Mutating a minibinder against the 8-oxo-dGTP pyrophosphatase MutT

The target was MutT, a NUDIX enzyme from Hyphomicrobiales: MMDQRALEPYSAADFRARALQRAAPGPSDDVNGDHRLNPNSRKDIVREGLRPAAVLVPVIDRPEGATMLLTKRTEKLKSHPGQIAFPGGRVDPGDVSVEAAAMREADEEIGLKGEFIEIVGQLSDYYSGSGFRITPVLSVVRPGFTLTINPDEVDDTFEVPLRFLMDAANHHTDSRIWNNIERYFYTMPYDGRHIWGVTAGIIRAVHDRLYA

The starting binder had 69 residues: MNEKEYLTEENKKELKENFKEIAEEHPEYDRKLLVLYFQLFMENAGVITDEDEDLDFDFFEKAYDKIMQ

The binder's first helix lay against the target strand bearing Arg176 and Trp178. Its second helix crossed the target's aromatic Phe185, His194 and Trp196 and reached the loop around His80. All structures and binding effects described here were predicted, and none were measured.

The first mutant changed leucine 15 to proline in the binder's first helix, where the leucine rested against target Trp178. Predicted affinity was lower, and no reliable complex emerged. Proline lacks the amide hydrogen that a helix needs, so it probably disturbed the backbone as well as the packing.

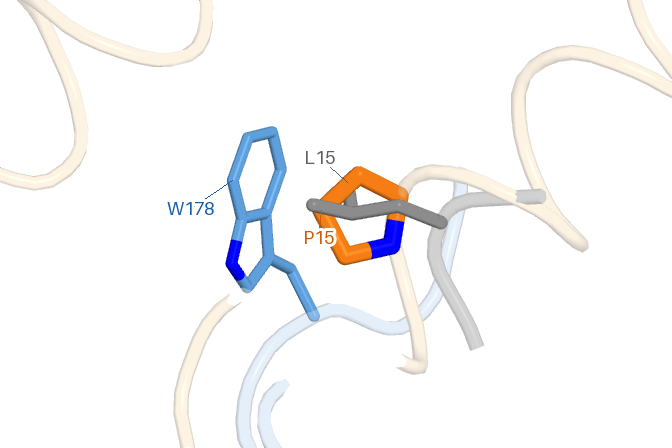
Leucine 15 to proline beside target Trp178, with the old side chain gray, the new one orange and the target blue. Dashes in these pictures mark polar contacts in a single prediction; the discussion ignores those that don't recur across predictions.

Glutamate 14 to glutamine was paired with glutamate 21 to tyrosine. The former glutamate lay on target Trp178, while the latter only grazed target Arg176. The pair lowered predicted affinity and left the binder's placement uncertain. Losing negative charge near an arginine may have mattered, though neither mutation was tested alone.

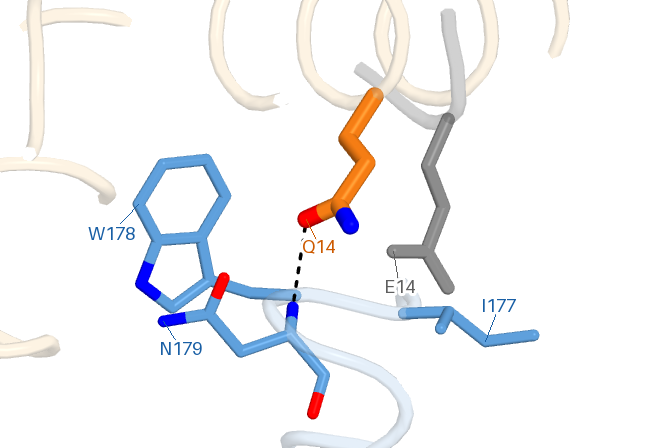
Glutamate 14 to glutamine, with target Ile177, Trp178 and Asn179.

In the second helix, lysine 32 to glutamate replaced a residue that formed a salt bridge with target Glu75 and touched target Pro81. Predicted affinity fell. There was no dependable pose, but the reversal presumably turned attraction into repulsion.

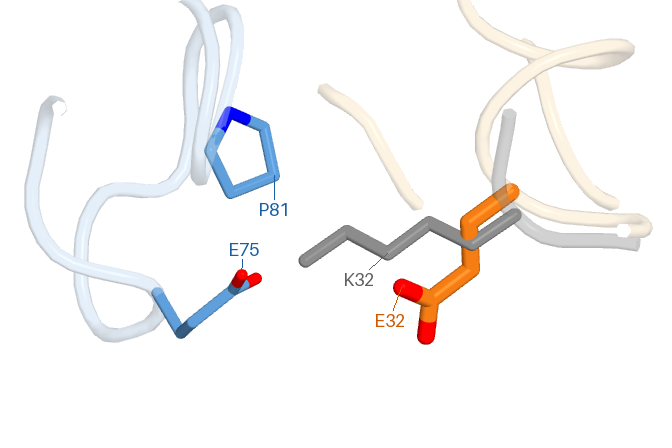
Lysine 32 to glutamate, laid onto the earlier pose, with target Glu75 and Pro81.

Further along that helix came glutamate 43 to leucine. The glutamate had hydrogen-bonded to target His80 and lain against target Gly129 and Ser130. Predicted affinity was much higher, and this mutant became the baseline, the design on which further mutations were made. The leucine itself only brushed His80 and Gly129, but the binder shifted. Its Leu36 now met target Gly82 and made a backbone hydrogen bond with target Gln83, and its Tyr37 reached target Phe185. In exchange, binder Tyr6 left target Trp178, binder Lys32 left target Pro81, and binder Gln39 lost its hydrogen bond to His80. The gain probably came from this reseating and from removing a carboxylate that was costly to shield from water.

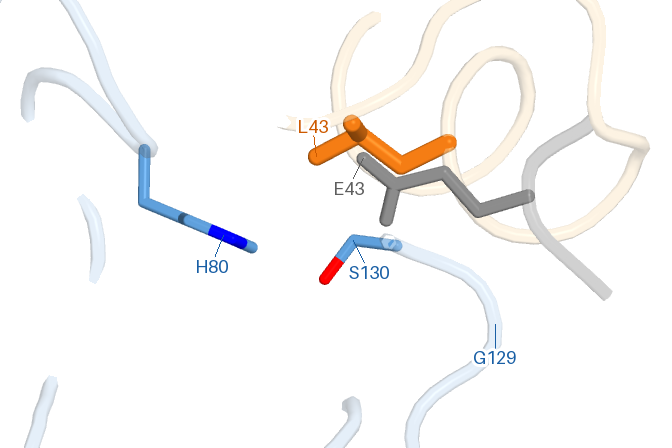
Glutamate 43 to leucine, with target His80, Gly129 and Ser130.

Glutamine 39 to methionine altered a side chain that now sat among target His80, Pro81 and Gln83, hydrogen-bonding to Gln83 and the Pro81 backbone. Predicted affinity dropped sharply, with no trustworthy pose. Methionine is similar in length but has no amide, which suggests that those polar bonds mattered.

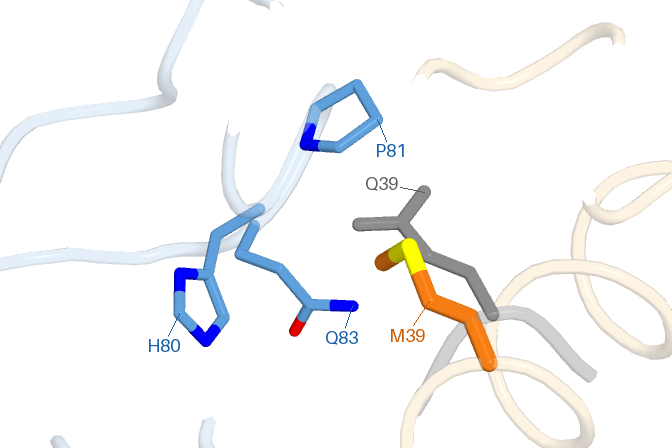
Glutamine 39 to methionine, with target His80, Pro81 and Gln83.

The next mutation was tyrosine 37 to glutamine. The tyrosine's ring lay against target Phe185 and Trp196, and it hydrogen-bonded to target Asp174. The mutant had far lower predicted affinity and could not be placed reliably. Glutamine was probably too short to preserve the bond and a poor substitute for a ring among aromatics.

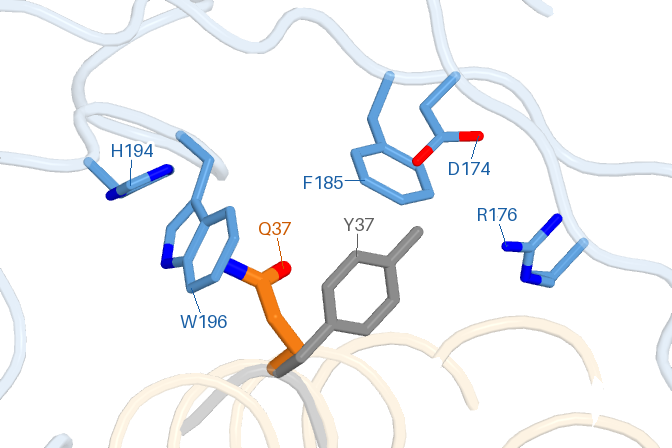
Tyrosine 37 to glutamine, laid onto the earlier pose, with target Asp174, Arg176, Phe185, His194 and Trp196.

Asparagine 44 to methionine changed a second-helix residue that, since the shift, had only skimmed target Asp34 and Arg183. Predicted affinity rose, and the methionine joined the baseline. It settled against target Phe185, where a flexible nonpolar chain likely suited the ring better than a short amide. An unfavorable approach between binder Glu25 and target Asp174 also disappeared.

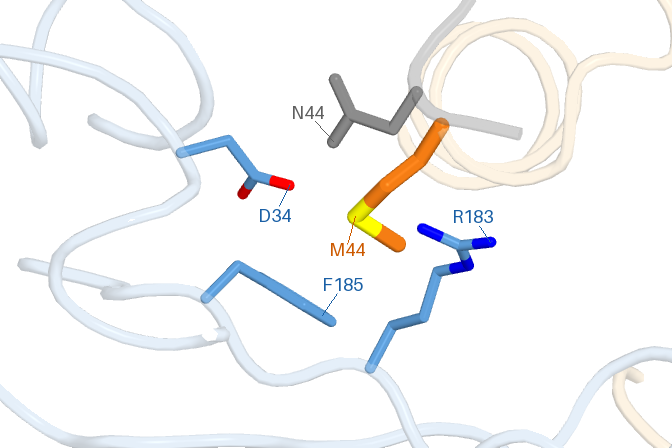
Asparagine 44 to methionine, with target Asp34, Arg183 and Phe185.

In the loop before the binder's third helix, leucine 55 to proline replaced a residue in glancing contact with target Leu77, Lys78, Ser79 and Pro81. Predicted affinity was much lower, and the pose was unresolved. Such light contacts hardly explained the loss; proline may have forced the loop into an unsuitable shape.

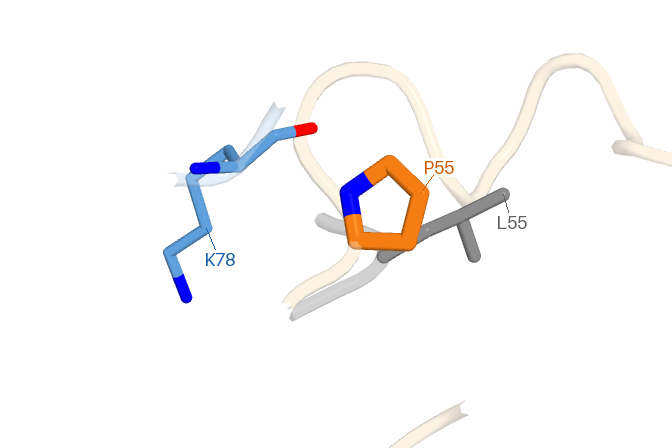
Leucine 55 to proline, laid onto the earlier pose, with target Lys78.

Next door, aspartate 56 to histidine changed another residue at the fringe of the target loop running from Glu75 to Pro81. Predicted affinity went down, even though the histidine hydrogen-bonded to the backbone of target Lys76 and Leu77 and leaned on Lys78. A negative charge near those lysines may have been worth more than the added contacts.

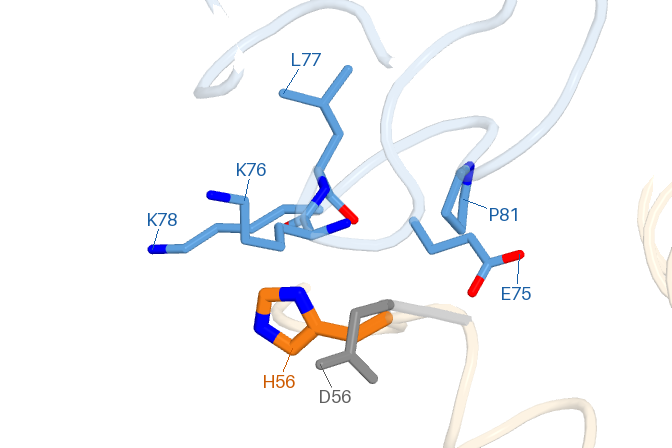
Aspartate 56 to histidine, with target Glu75, Lys76, Leu77, Lys78 and Pro81.

Glutamate 14 to phenylalanine followed. In this baseline the glutamate touched target Trp178 and hydrogen-bonded to the backbone of target Asn179. The result was a large fall in predicted affinity, without a credible complex. A phenyl ring cannot supply that bond, and the earlier glutamine mutant was also consistent with a preference for a carboxylate here.

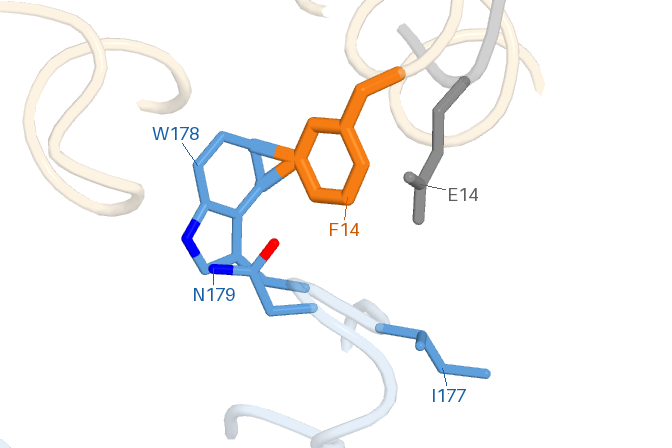
Glutamate 14 to phenylalanine, with target Ile177, Trp178 and Asn179.

Leucine 43 to histidine came together with aspartate 54 to glycine. The leucine had marginal contact with target His80 and Ser130, as did the loop aspartate with target Lys78. Predicted affinity was higher, and both mutations entered the baseline. The histidine nestled against His80, while the glycine remained peripheral. Binder Tyr37 gained a hydrogen bond to target Arg176, and binder Met44 a backbone hydrogen bond with target Arg183. A better fit at His80 was a plausible cause, but glycine's flexibility could have contributed too.

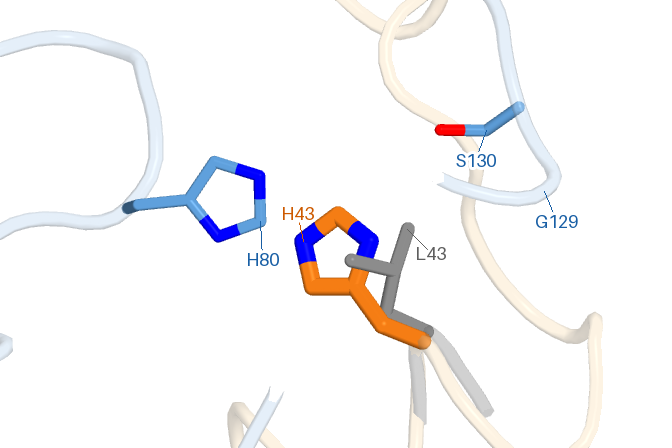
Leucine 43 to histidine, with target His80, Gly129 and Ser130.

Leucine 33 to arginine replaced a second-helix side chain lying across target His194 and Trp196. Predicted affinity fell steeply, and no convincing pose remained. A long, charged residue was probably hard to accommodate where a compact hydrophobic one had covered the rings.

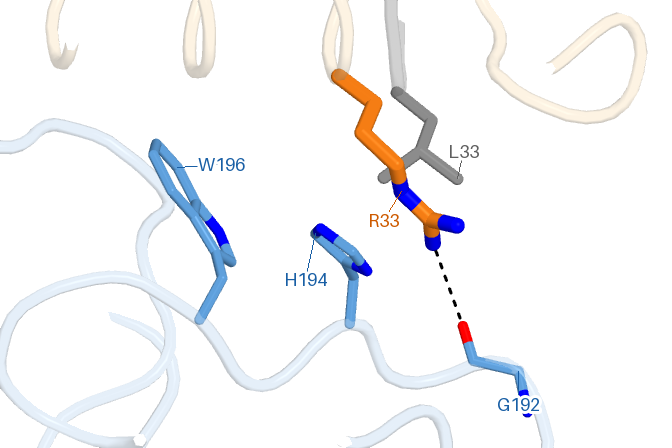
Leucine 33 to arginine, with target Gly192, His194 and Trp196.

Another mutant combined leucine 40 to asparagine with alanine 45 to isoleucine. The leucine contacted target Phe185 and Trp196, and the alanine target Trp178. Predicted affinity was about the same, so the baseline stood. The asparagine traded aromatic packing for a hydrogen bond to target Gln83, and the isoleucine stayed on Trp178 as binder Val47 left it. Target Arg176 hydrogen-bonded to binder Asn18 instead of Tyr37, and binder Asp50 gained a backbone hydrogen bond with target Arg51. Gains and losses may have cancelled.

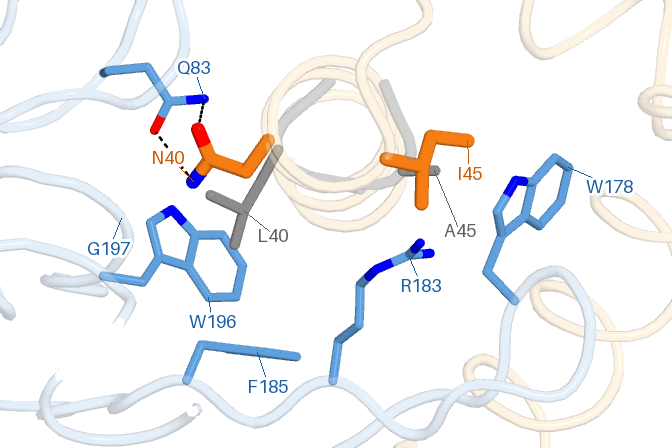
Leucine 40 to asparagine and alanine 45 to isoleucine, with target Gln83, Trp178, Phe185 and Trp196.

Tyrosine 37 to phenylalanine was tried with histidine 43 to leucine. Besides its aromatic contacts, the tyrosine hydrogen-bonded to target Asp174 and Arg176, while the histidine lay on target His80. Predicted affinity was lower. Phenylalanine kept the packing with target Phe185 and Trp196 but made neither bond, and the leucine scarcely reached His80. Binder Leu40 also lost Phe185, and binder Met44 its bond with target Arg183. The missing hydroxyl was a likely cost, though its share could not be separated.

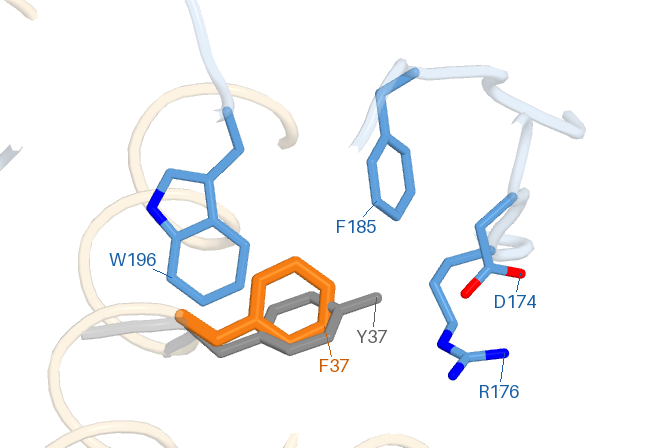
Tyrosine 37 to phenylalanine, with target Asp174, Arg176, Phe185 and Trp196.

Isoleucine 22 to leucine, at a first-helix contact with target Arg176, was then combined with leucine 40 to asparagine, at the contact with target Phe185 and Trp196. This gave much lower predicted affinity. The new leucine only grazed Arg176, and the asparagine touched Trp196 without bonding to target Gln83. Binder Tyr37 now rested against Arg176 but lost its hydrogen bond there, and the bonds from binder Gln39 to Gln83 and binder Met44 to target Arg183 went too. Perhaps an amide on this aromatic surface was tolerable only when it found a polar partner.

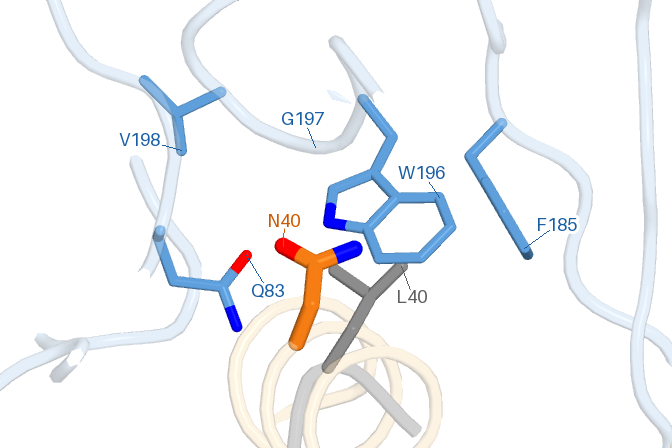
Leucine 40 to asparagine, with target Gln83, Phe185, Trp196, Gly197 and Val198.

Alanine 45 to isoleucine was also made alone, where the alanine faced target Trp178. Predicted affinity was essentially unchanged, and the mutation was not kept. The isoleucine touched the tryptophan while binder Val47 again lost it, so the extra bulk seemed merely to replace a neighbor's contribution.

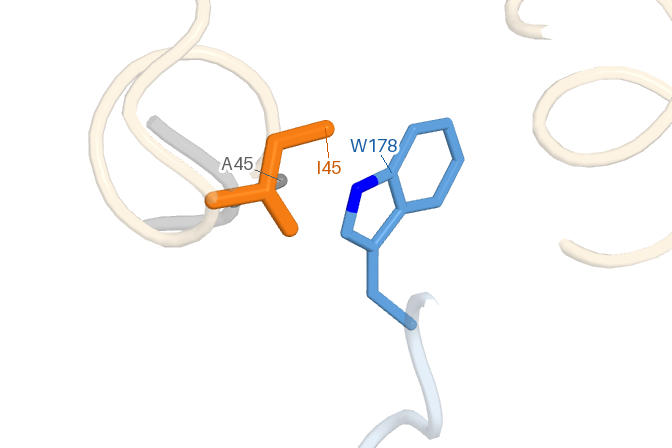
Alanine 45 to isoleucine, with target Trp178.

Asparagine 11 to glutamate accompanied isoleucine 22 to leucine, at first-helix positions touching target Trp178 and Arg176 respectively. Predicted affinity held roughly level, leaving the baseline in place. Both new residues kept those contacts. Binder Leu7 reached Trp178, and Arg176 gained hydrogen bonds with binder Asn18 while losing the one with binder Tyr37, apparently an even exchange.

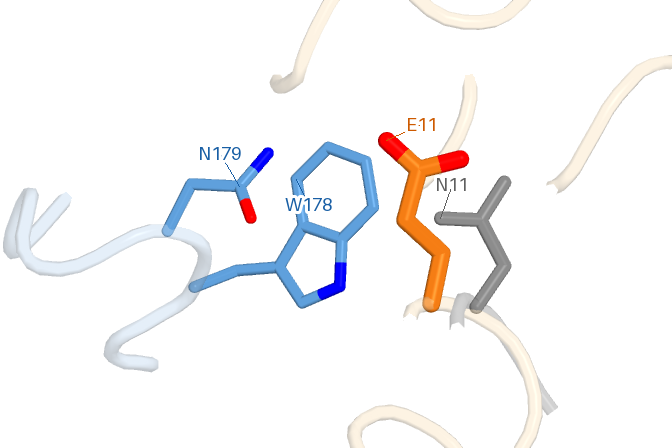
Asparagine 11 to glutamate, with target Trp178 and Asn179.

Isoleucine 22 to leucine was also paired with histidine 43 to leucine, changing residues that rested on target Arg176 and His80. Predicted affinity declined. Binder Leu22 held its contact, but Leu43 only skimmed His80, and the hydrogen bonds from binder Tyr37 to Arg176 and binder Met44 to target Arg183 were lost. Both had appeared when the histidine arrived, which pointed toward position 43 without isolating it.

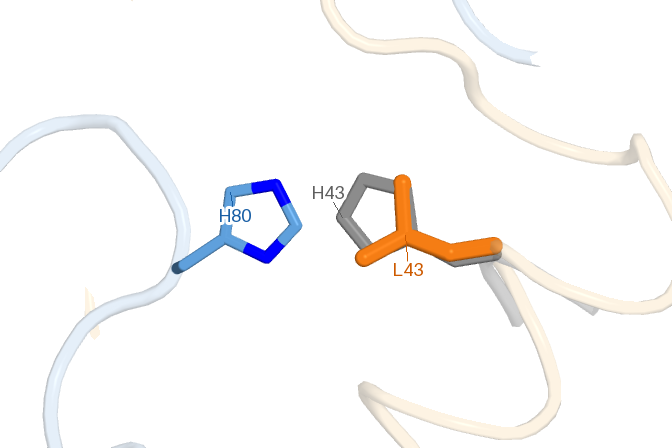
Histidine 43 to leucine, with target His80.

The best design carried glutamate 43 to histidine, asparagine 44 to methionine and aspartate 54 to glycine. Its predicted affinity was much higher than that of the starting binder, and its interface was modelled with confidence.

Its sequence was: MNEKEYLTEENKKELKENFKEIAEEHPEYDRKLLVLYFQLFMHMAGVITDEDEGLDFDFFEKAYDKIMQ

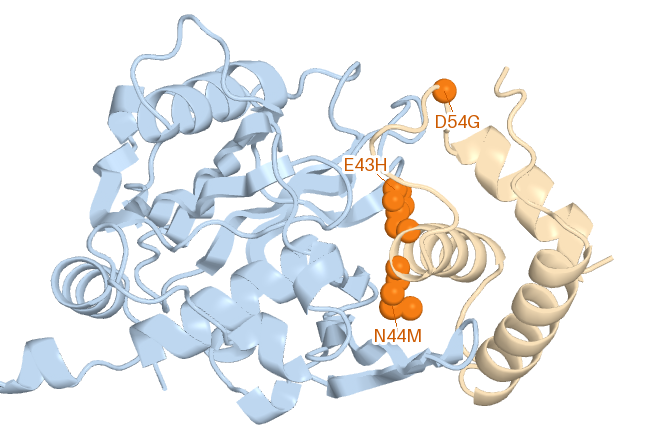
The final complex, with the target pale blue, the binder pale orange and the side chains that differ from the start as orange spheres.

The predictions favored a second helix that covered the target's Phe185, His194 and Trp196 with nonpolar side chains at binder positions 33, 40 and 44, and placed polar groups precisely beside them. Binder Tyr37 supplied both a ring and a hydroxyl for target Asp174 and Arg176, and binder Gln39 an amide for target Pro81 and Gln83. At binder position 43, facing target His80, leucine was much preferred to glutamate, and histidine appeared better still, although that comparison always involved a second mutation.

Around this core, the predictions favored keeping binder Glu14 and Leu15 against target Trp178, binder Lys32 opposite target Glu75, and binder Asp56 near target Lys78. Extra bulk at binder position 45 brought nothing. They argued against proline at binder positions 15 and 55, arginine at 33, charge reversal at 32, and trading the hydrogen-bonding side chains at 14 and 39 for hydrophobic ones.